The target is a bacterial enamine/imine deaminase: MIERQETKARMSRVVKHNGTIYLCGQVCADATKDITEQTQTMLDKVEVLLEQAGSDKEHMLSATIYIKDMSLFAEMNAVWDNWVPAGYAPARACVEASMARDVLLVEISVIAAEK

The starting binder is a nanobody (VHH): EVQLVESGGGLVQPGGSLRLSCAASGFTFPNGPMYWVRQAPGKGLEWVATISGRGGESYYVDSVKGRFTISRDNAKKSLYLQMNSLRAEDTAVYYCARYSRGSRGFSEDAGGFGYRGQGTLVTVSS

Predicted starting complex, target first:
């Protein structure tokens, strides 16, 4: 059975199936800020949404990070490395991409297990 | 083991303010989101507010938006709830909590807030 939470016309914020949780893409709270702040608030939002969905950051399976420019990679990783629980990093990719709004420097797509 | 101790409750008139505190005792303050939940007399547990582990994002139940502010000080291992413009319907025992239940998401009746203190009573009355 597929469970959908906070379903809107174009997307659901959470989709759950067979113990696997799919989050919609998460972005920063304030896109006028630099890469460090955009990454921090993006991950704050992921953390809370994972718990709302019945998971947490120790149960992430996959994380795909979309970054506007690879010159931002080191600063983004500095935030990520402090946020990820030791020993519980997900399968991660980081790729350069154009996002829906030009001011966005980073976006993340997370798949997690129910805890 | 971390223990959570709520304080700051009391009797207040409608329109008044209170600041609730939650102190963690023990070695480690929770490294993740924290919550305020409440239980009105004869009612089930209701989620009130959430704050991310870093304190950068906060969320509120609609009935308290604009009146309540959740905050945390991780150096002091403390969680706070500033309650302004209090109403009679805010009368409840307030708990700080961790969400530890897997699988079903937030629900006021889910029971996922098993890690909570003893609570602090807030009574809003003339």
């Amino acid at each position: 059975m597929i469970e959908r939470q906070e379903t809107k016309a174009r997307m659901s914020r959470v989709v759950k199936h067979n113990g696997t949780i799919y989050l919609c893409g998460q972005v920063c709270a304030d896109a006028t800020k630099d890469i460090t702040e955009q990454t921090q608030t993006m991950l704050d939002k992921v953390e809370v949404l994972l718990e709302q969905a019945g998971s947490d950051k120790e149960h992430m399976l996959s994380a795909t990070i979309y970054i506007k420019d690879m010159s931002l990679f080191a600063e983004m990783n500095a935030v990520w490395d402090n946020w990820v629980p030791a020993g519980y990093a997900p399968a991660r990719a980081c790729v350069e991409a154009s996002m829906a709004r030009d001011v966005l420097l980073v976006e993340i797509s997370v798949i997690a297990a129910e805890k | 083991e971390v223990q959570l101790v709520e304080s700051g409750g009391g009797l207040v008139q409608p329109g008044g303010s209170l600041r609730l505190s939650c102190a963690a005792s023990g070695f480690t303050f929770p490294n993740g989101p924290m919550y305020w939940v409440r239980q009105a007399p004869g009612k089930g547990l209701e989620w009130v507010a959430t704050i991310s582990g870093r304190g950068g994002e906060s969320y509120y139940v609609d009935s308290v938006k604009g009146r309540f502010t959740i905050s945390r000080d991780n150096a002091k291992k403390s969680l706070y709830l500033q309650m302004n413009s209090l109403r009679a319907e805010d009368t409840a025992v307030y708990y700080c909590a961790r969400y530890s239940r897997g699988s079903r998401g937030f629900s006021e009746d889910a029971g996922g807030f098993g890690y909570r203190g003893q609570g602090t009573l807030v009574t809003v009355s003339s």

The site centres on a target helix that presents acidic Asp44, Glu47 and Glu51 alongside Lys45 and nonpolar Val48. The nanobody's CDR2 loop covers the stretch from Gln40 to Val48, while CDR1 and CDR3 meet around Glu51. Numbering runs sequentially along each chain and follows no antibody scheme. All structures and binding outcomes here are a model's predictions, with no experimental measurement behind them.

The first design makes Y59L in CDR2, where the binder's Tyr59 rests against target Val48. The modelled interaction gets weaker. No reliable pose emerges, so the new contacts are unknown, but leucine may cover the valine less well than a broad aromatic ring does.

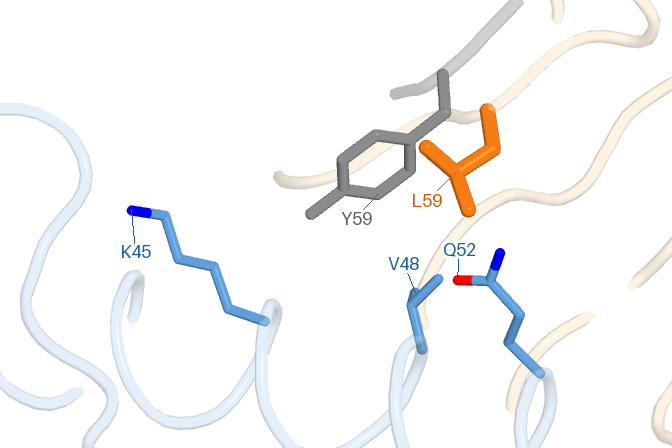
Y59L near target Lys45, Val48 and Gln52, with the old side chain in gray, the new one in orange and target residues in blue. Throughout, dashed lines are the polar contacts of just the one model drawn; the description keeps to bonds found in a majority of the models.

Y99R, also made on the starting design, replaces a CDR3 tyrosine that lies against target Glu51. This strengthens the modelled interaction, and the design becomes the running best. Arg99 touches the same glutamate. No salt bridge appears, though a positive charge plausibly suits this acidic surface.

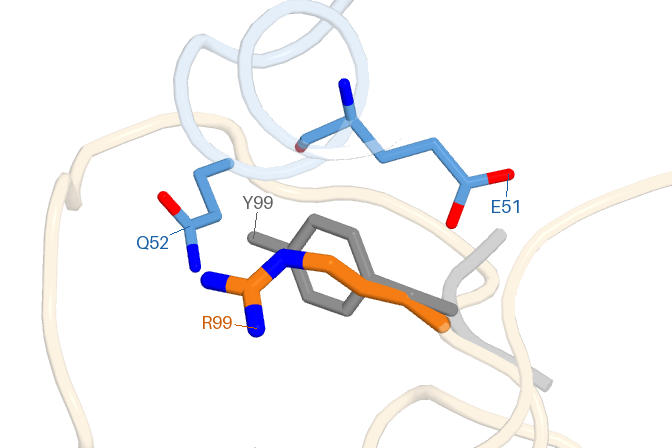
Y99R beside target Glu51 and Gln52.

With Arg99 carried forward, R54Q changes a CDR2 arginine that contacts target Gln40 and forms a salt bridge with Asp44. The modelled interaction becomes much weaker, and the binder cannot be placed with confidence. Glutamine is polar but neutral, so the loss of charge pairing is a likely cause.

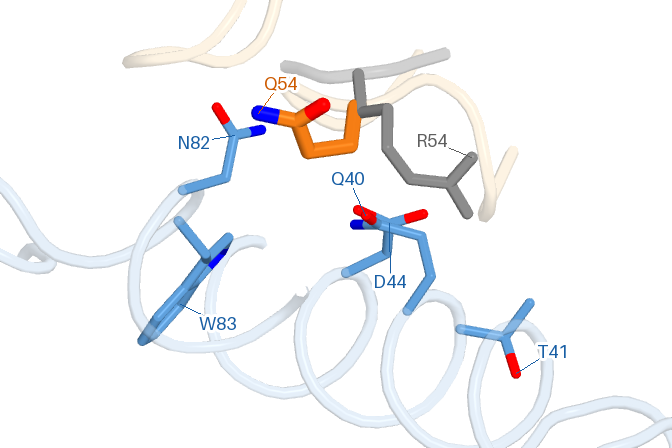
R54Q with target residues including Gln40, Thr41 and Asp44.

R54N puts a shorter amide in place of that same arginine, the partner of target Gln40 and Asp44. Again the modelled interaction is far weaker than in the running best. The pose is uncertain, but asparagine offers neither the charge nor the reach of arginine, and both may matter.

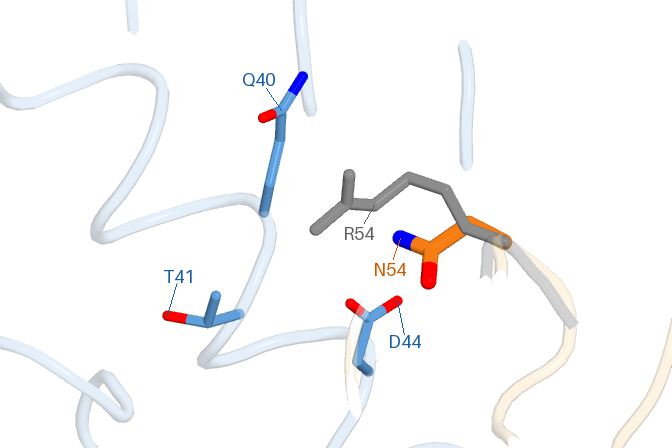
R54N laid onto the earlier design's pose, near target Gln40, Thr41 and Asp44.

Next comes E57V, at a CDR2 glutamate that sits against target Asp44 and Lys45. The modelled interaction gets much stronger, making Y99R+E57V the running best. Val57 keeps both neighbours and adds target Thr41, while the binder's Ser103 gains a backbone-to-backbone hydrogen bond with target Gln52. Valine probably relieves repulsion from Asp44 and offers a compact nonpolar surface that fits against the helix.

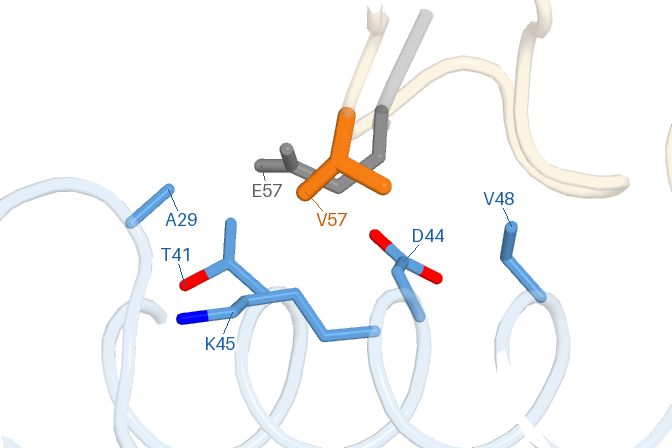
E57V among target Ala29, Thr41, Asp44, Lys45 and Val48.

On this new background, Y59M revisits the binder tyrosine that covers target Val48. The result is a much weaker modelled interaction. Met59 only grazes the valine, and the bond from binder Ser103 to target Gln52 is lost. As with leucine, being hydrophobic seems insufficient to replace the ring.

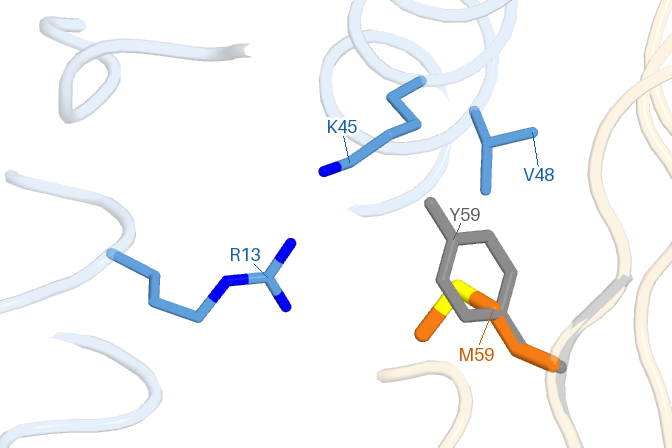
Y59M with target Arg13, Lys45 and Val48.

S52E alters a small CDR2 serine that sits against target Asp44. The modelled interaction weakens sharply. There is no dependable pose to inspect, but glutamate would plausibly crowd the spot and bring its negative charge up against the aspartate.

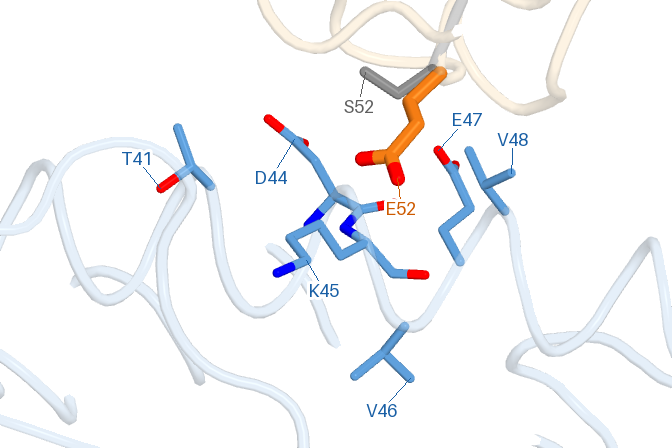
S52E laid onto the earlier design's pose, with target residues including Asp44, Lys45, Glu47 and Val48.

G56N adds a side chain to a CDR2 glycine that only brushes target Thr41 and Asp44. Compared with the running best, the modelled interaction is far weaker. Asn56 makes faint contact with those residues and Glu37, while target Gln52 loses its contact with binder Arg99 and its bond to Ser103. The local contacts do not explain so large an effect; the loop may need a backbone shape that glycine adopts more easily.

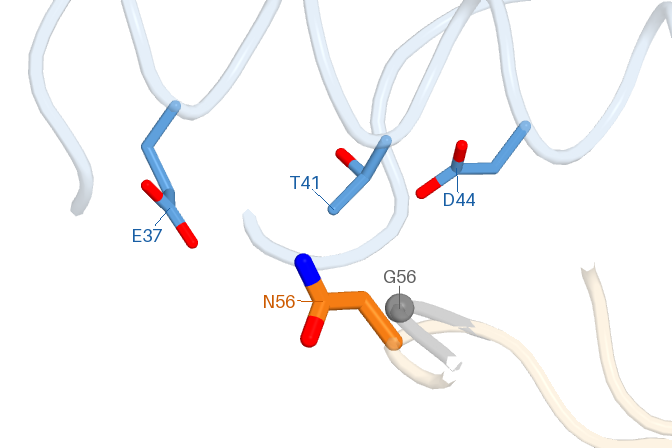
G56N near target Glu37, Thr41 and Asp44.

In CDR1, Y35H replaces a tyrosine that both touches and hydrogen-bonds to target Glu51. The modelled interaction holds about level, and the running best keeps Tyr35. His35 preserves the hydrogen bond, and binder Arg99 gains a salt bridge with Glu51, which may offset the smaller ring's reduced contact.

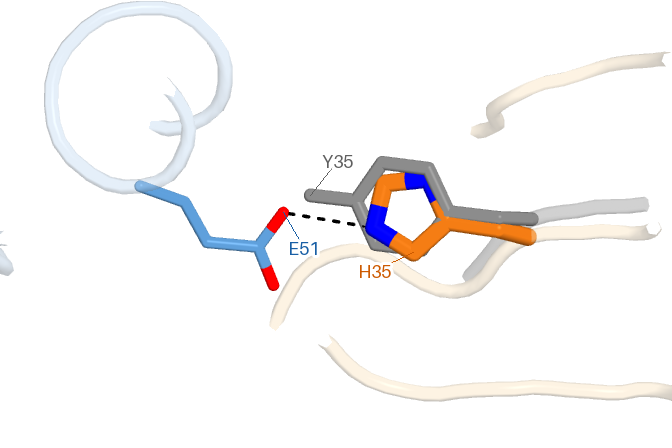
Y35H beside target Glu51.

T50Y changes the CDR2 threonine that meets target Val48. A large drop in modelled interaction strength follows, with no trustworthy pose. The likely problem is size, since a tyrosine ring may not fit where threonine already reaches the helix.

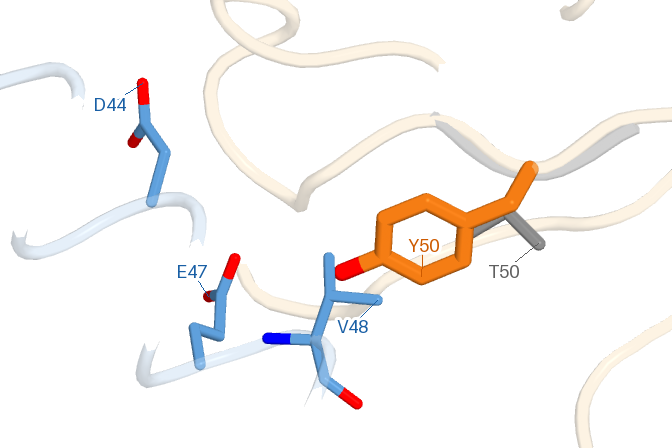
T50Y laid onto the earlier design's pose, near target Asp44, Glu47 and Val48.

Y35R returns to the binder tyrosine that hydrogen-bonds to target Glu51. Here the modelled interaction gets weaker. Arg35 does form a salt bridge with the glutamate, but binder Arg99 loses contact with target Gln52. A long, flexible side chain may fit less well than a ring, enough to outweigh the new charge pair.

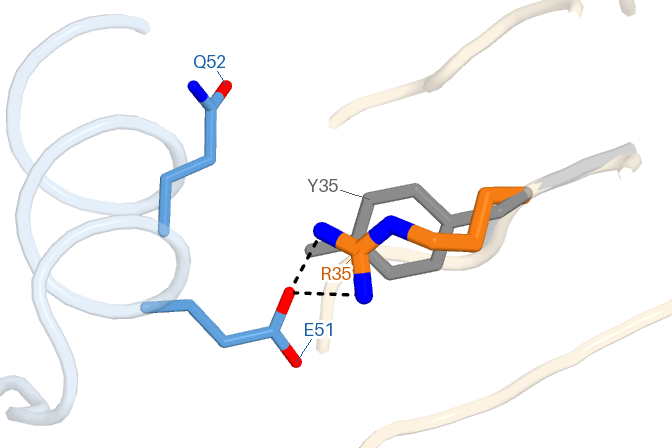
Y35R with target Glu51 and Gln52.

Y35F removes only the hydroxyl through which that tyrosine bonds to target Glu51. The modelled interaction becomes much weaker. Phe35 has no persistent contact with the target, and binder Ser103 loses its bond to target Gln52. Read together, the variants here suggest that a hydrogen-bond donor matters most, and that it works best on a ring.

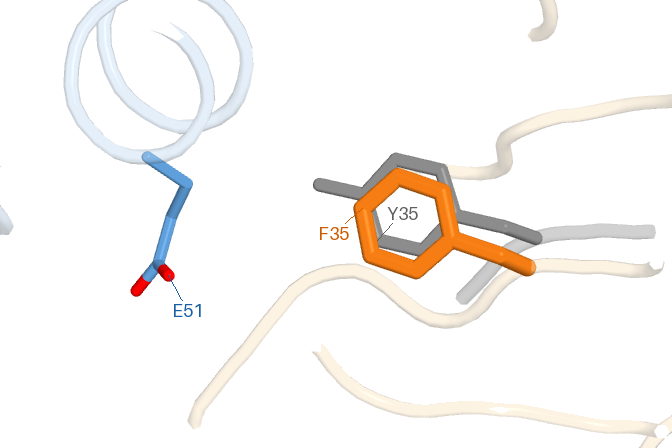
Y35F beside target Glu51.

R54T places threonine where the binder's arginine touches target Gln40 and pairs with Asp44. This weakens the modelled interaction. Thr54 still touches Asp44 and hydrogen-bonds to it, but the salt bridge and Gln40 contact are gone, as is the bond from binder Ser103 to target Gln52. A neutral hydrogen bond appears to be only a partial substitute.

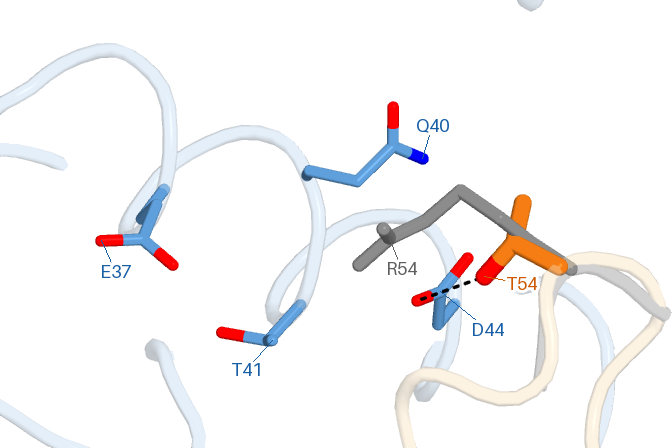
R54T near target Glu37, Gln40, Thr41 and Asp44.

G32E changes a CDR1 glycine in light contact with target Glu47. The modelled interaction comes out far weaker. Glu32 lies close to target Glu51, and binder Ser103 no longer bonds to target Gln52. Repulsion between the glutamates is the simplest explanation, though lost backbone flexibility could contribute.

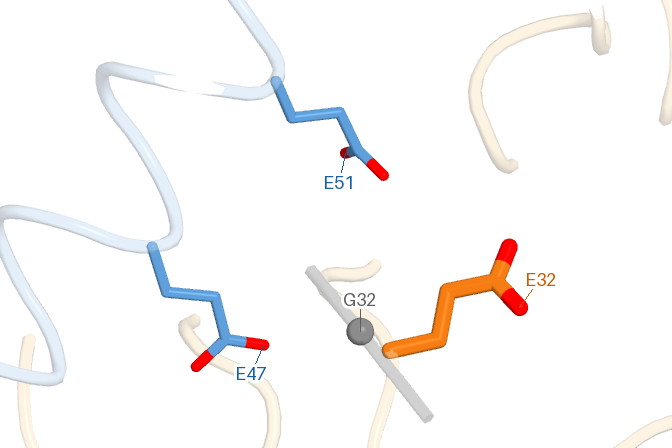
G32E with target Glu47 and Glu51.

R54N is now made with Val57 present, again replacing the arginine that engages target Gln40 and Asp44. The modelled interaction is weaker than in the running best. Asn54 hydrogen-bonds to Asp44, but the pose shifts and binder Ser103 loses its bond to target Gln52. The penalty is milder than it was with Glu57, perhaps because valine helps hold CDR2 on the helix.

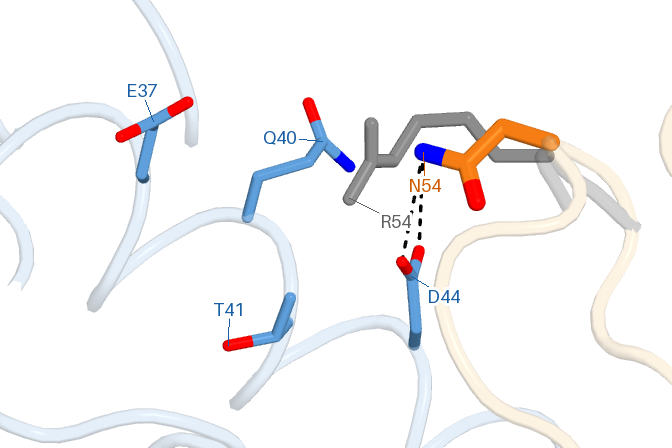
R54N near target Glu37, Gln40, Thr41 and Asp44.

V57R replaces the binder valine that lies against target Thr41, Asp44 and Lys45. The modelled interaction weakens greatly, and no clear pose is found. Arginine may be too bulky here, or be repelled by Lys45. With both charges nearby on the target, compact neutral valine seems a better match than either glutamate or arginine.

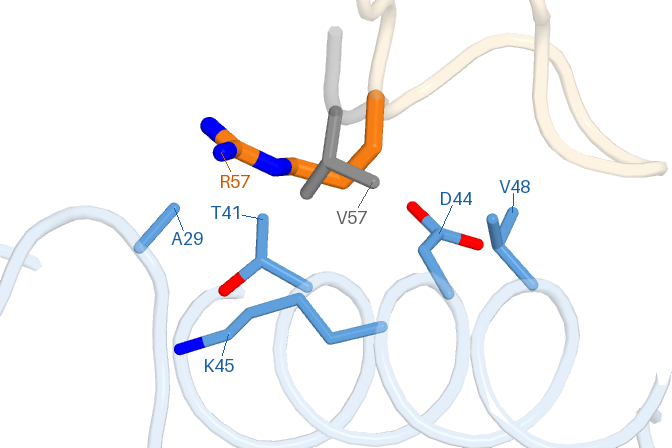
V57R among target Ala29, Thr41, Asp44, Lys45 and Val48.

The best design of the series is Y99R+E57V, with a confidently predicted interface and a much stronger modelled interaction than the start. Its sequence is: EVQLVESGGGLVQPGGSLRLSCAASGFTFPNGPMYWVRQAPGKGLEWVATISGRGGVSYYVDSVKGRFTISRDNAKKSLYLQMNSLRAEDTAVYYCARRSRGSRGFSEDAGGFGYRGQGTLVTVSS

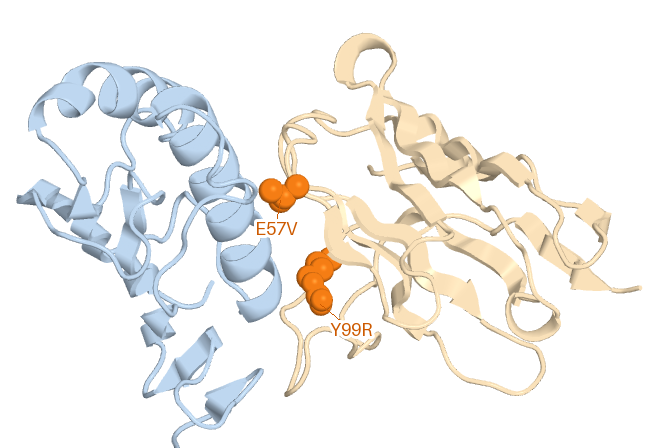
The whole final complex, with the target in pale blue, the binder in pale orange and the side chains that differ from the start as orange spheres.

The predictions favor a binder that meets the target helix's acidic side chains with positive charges and hydrogen-bond donors, and fits closely over its nonpolar surface. At one end, binder Arg54 pairs with target Asp44, and every neutral replacement tested falls short. At the other, target Glu51 takes a salt bridge from binder Arg98, contact from Arg99 and a hydrogen bond from position 35, where tyrosine and histidine serve about equally.

Between these ends, the predictions favor compact, nonpolar valine at binder position 57, the aromatic Tyr59 over target Val48, and small residues at binder positions 50 and 52. Binder Pro33 lies across target Glu47, Val48 and Glu51, and the backbone of binder Gly53 bonds to Glu47, though neither position is varied. The backbone bond from binder Ser103 to target Gln52 disappears in many of the less favored designs, so it may signal a well-seated nanobody.

The changes to avoid, on these predictions, are acidic side chains at binder positions 32, 52 and 57, bulk at 50, loss of the ring at 59, replacement of Gly56 and loss of the donor at 35. Positive charge also has to be placed with care: even on this acidic helix, arginine is favored at binder positions 54 and 99 but disfavored at 35 and 57.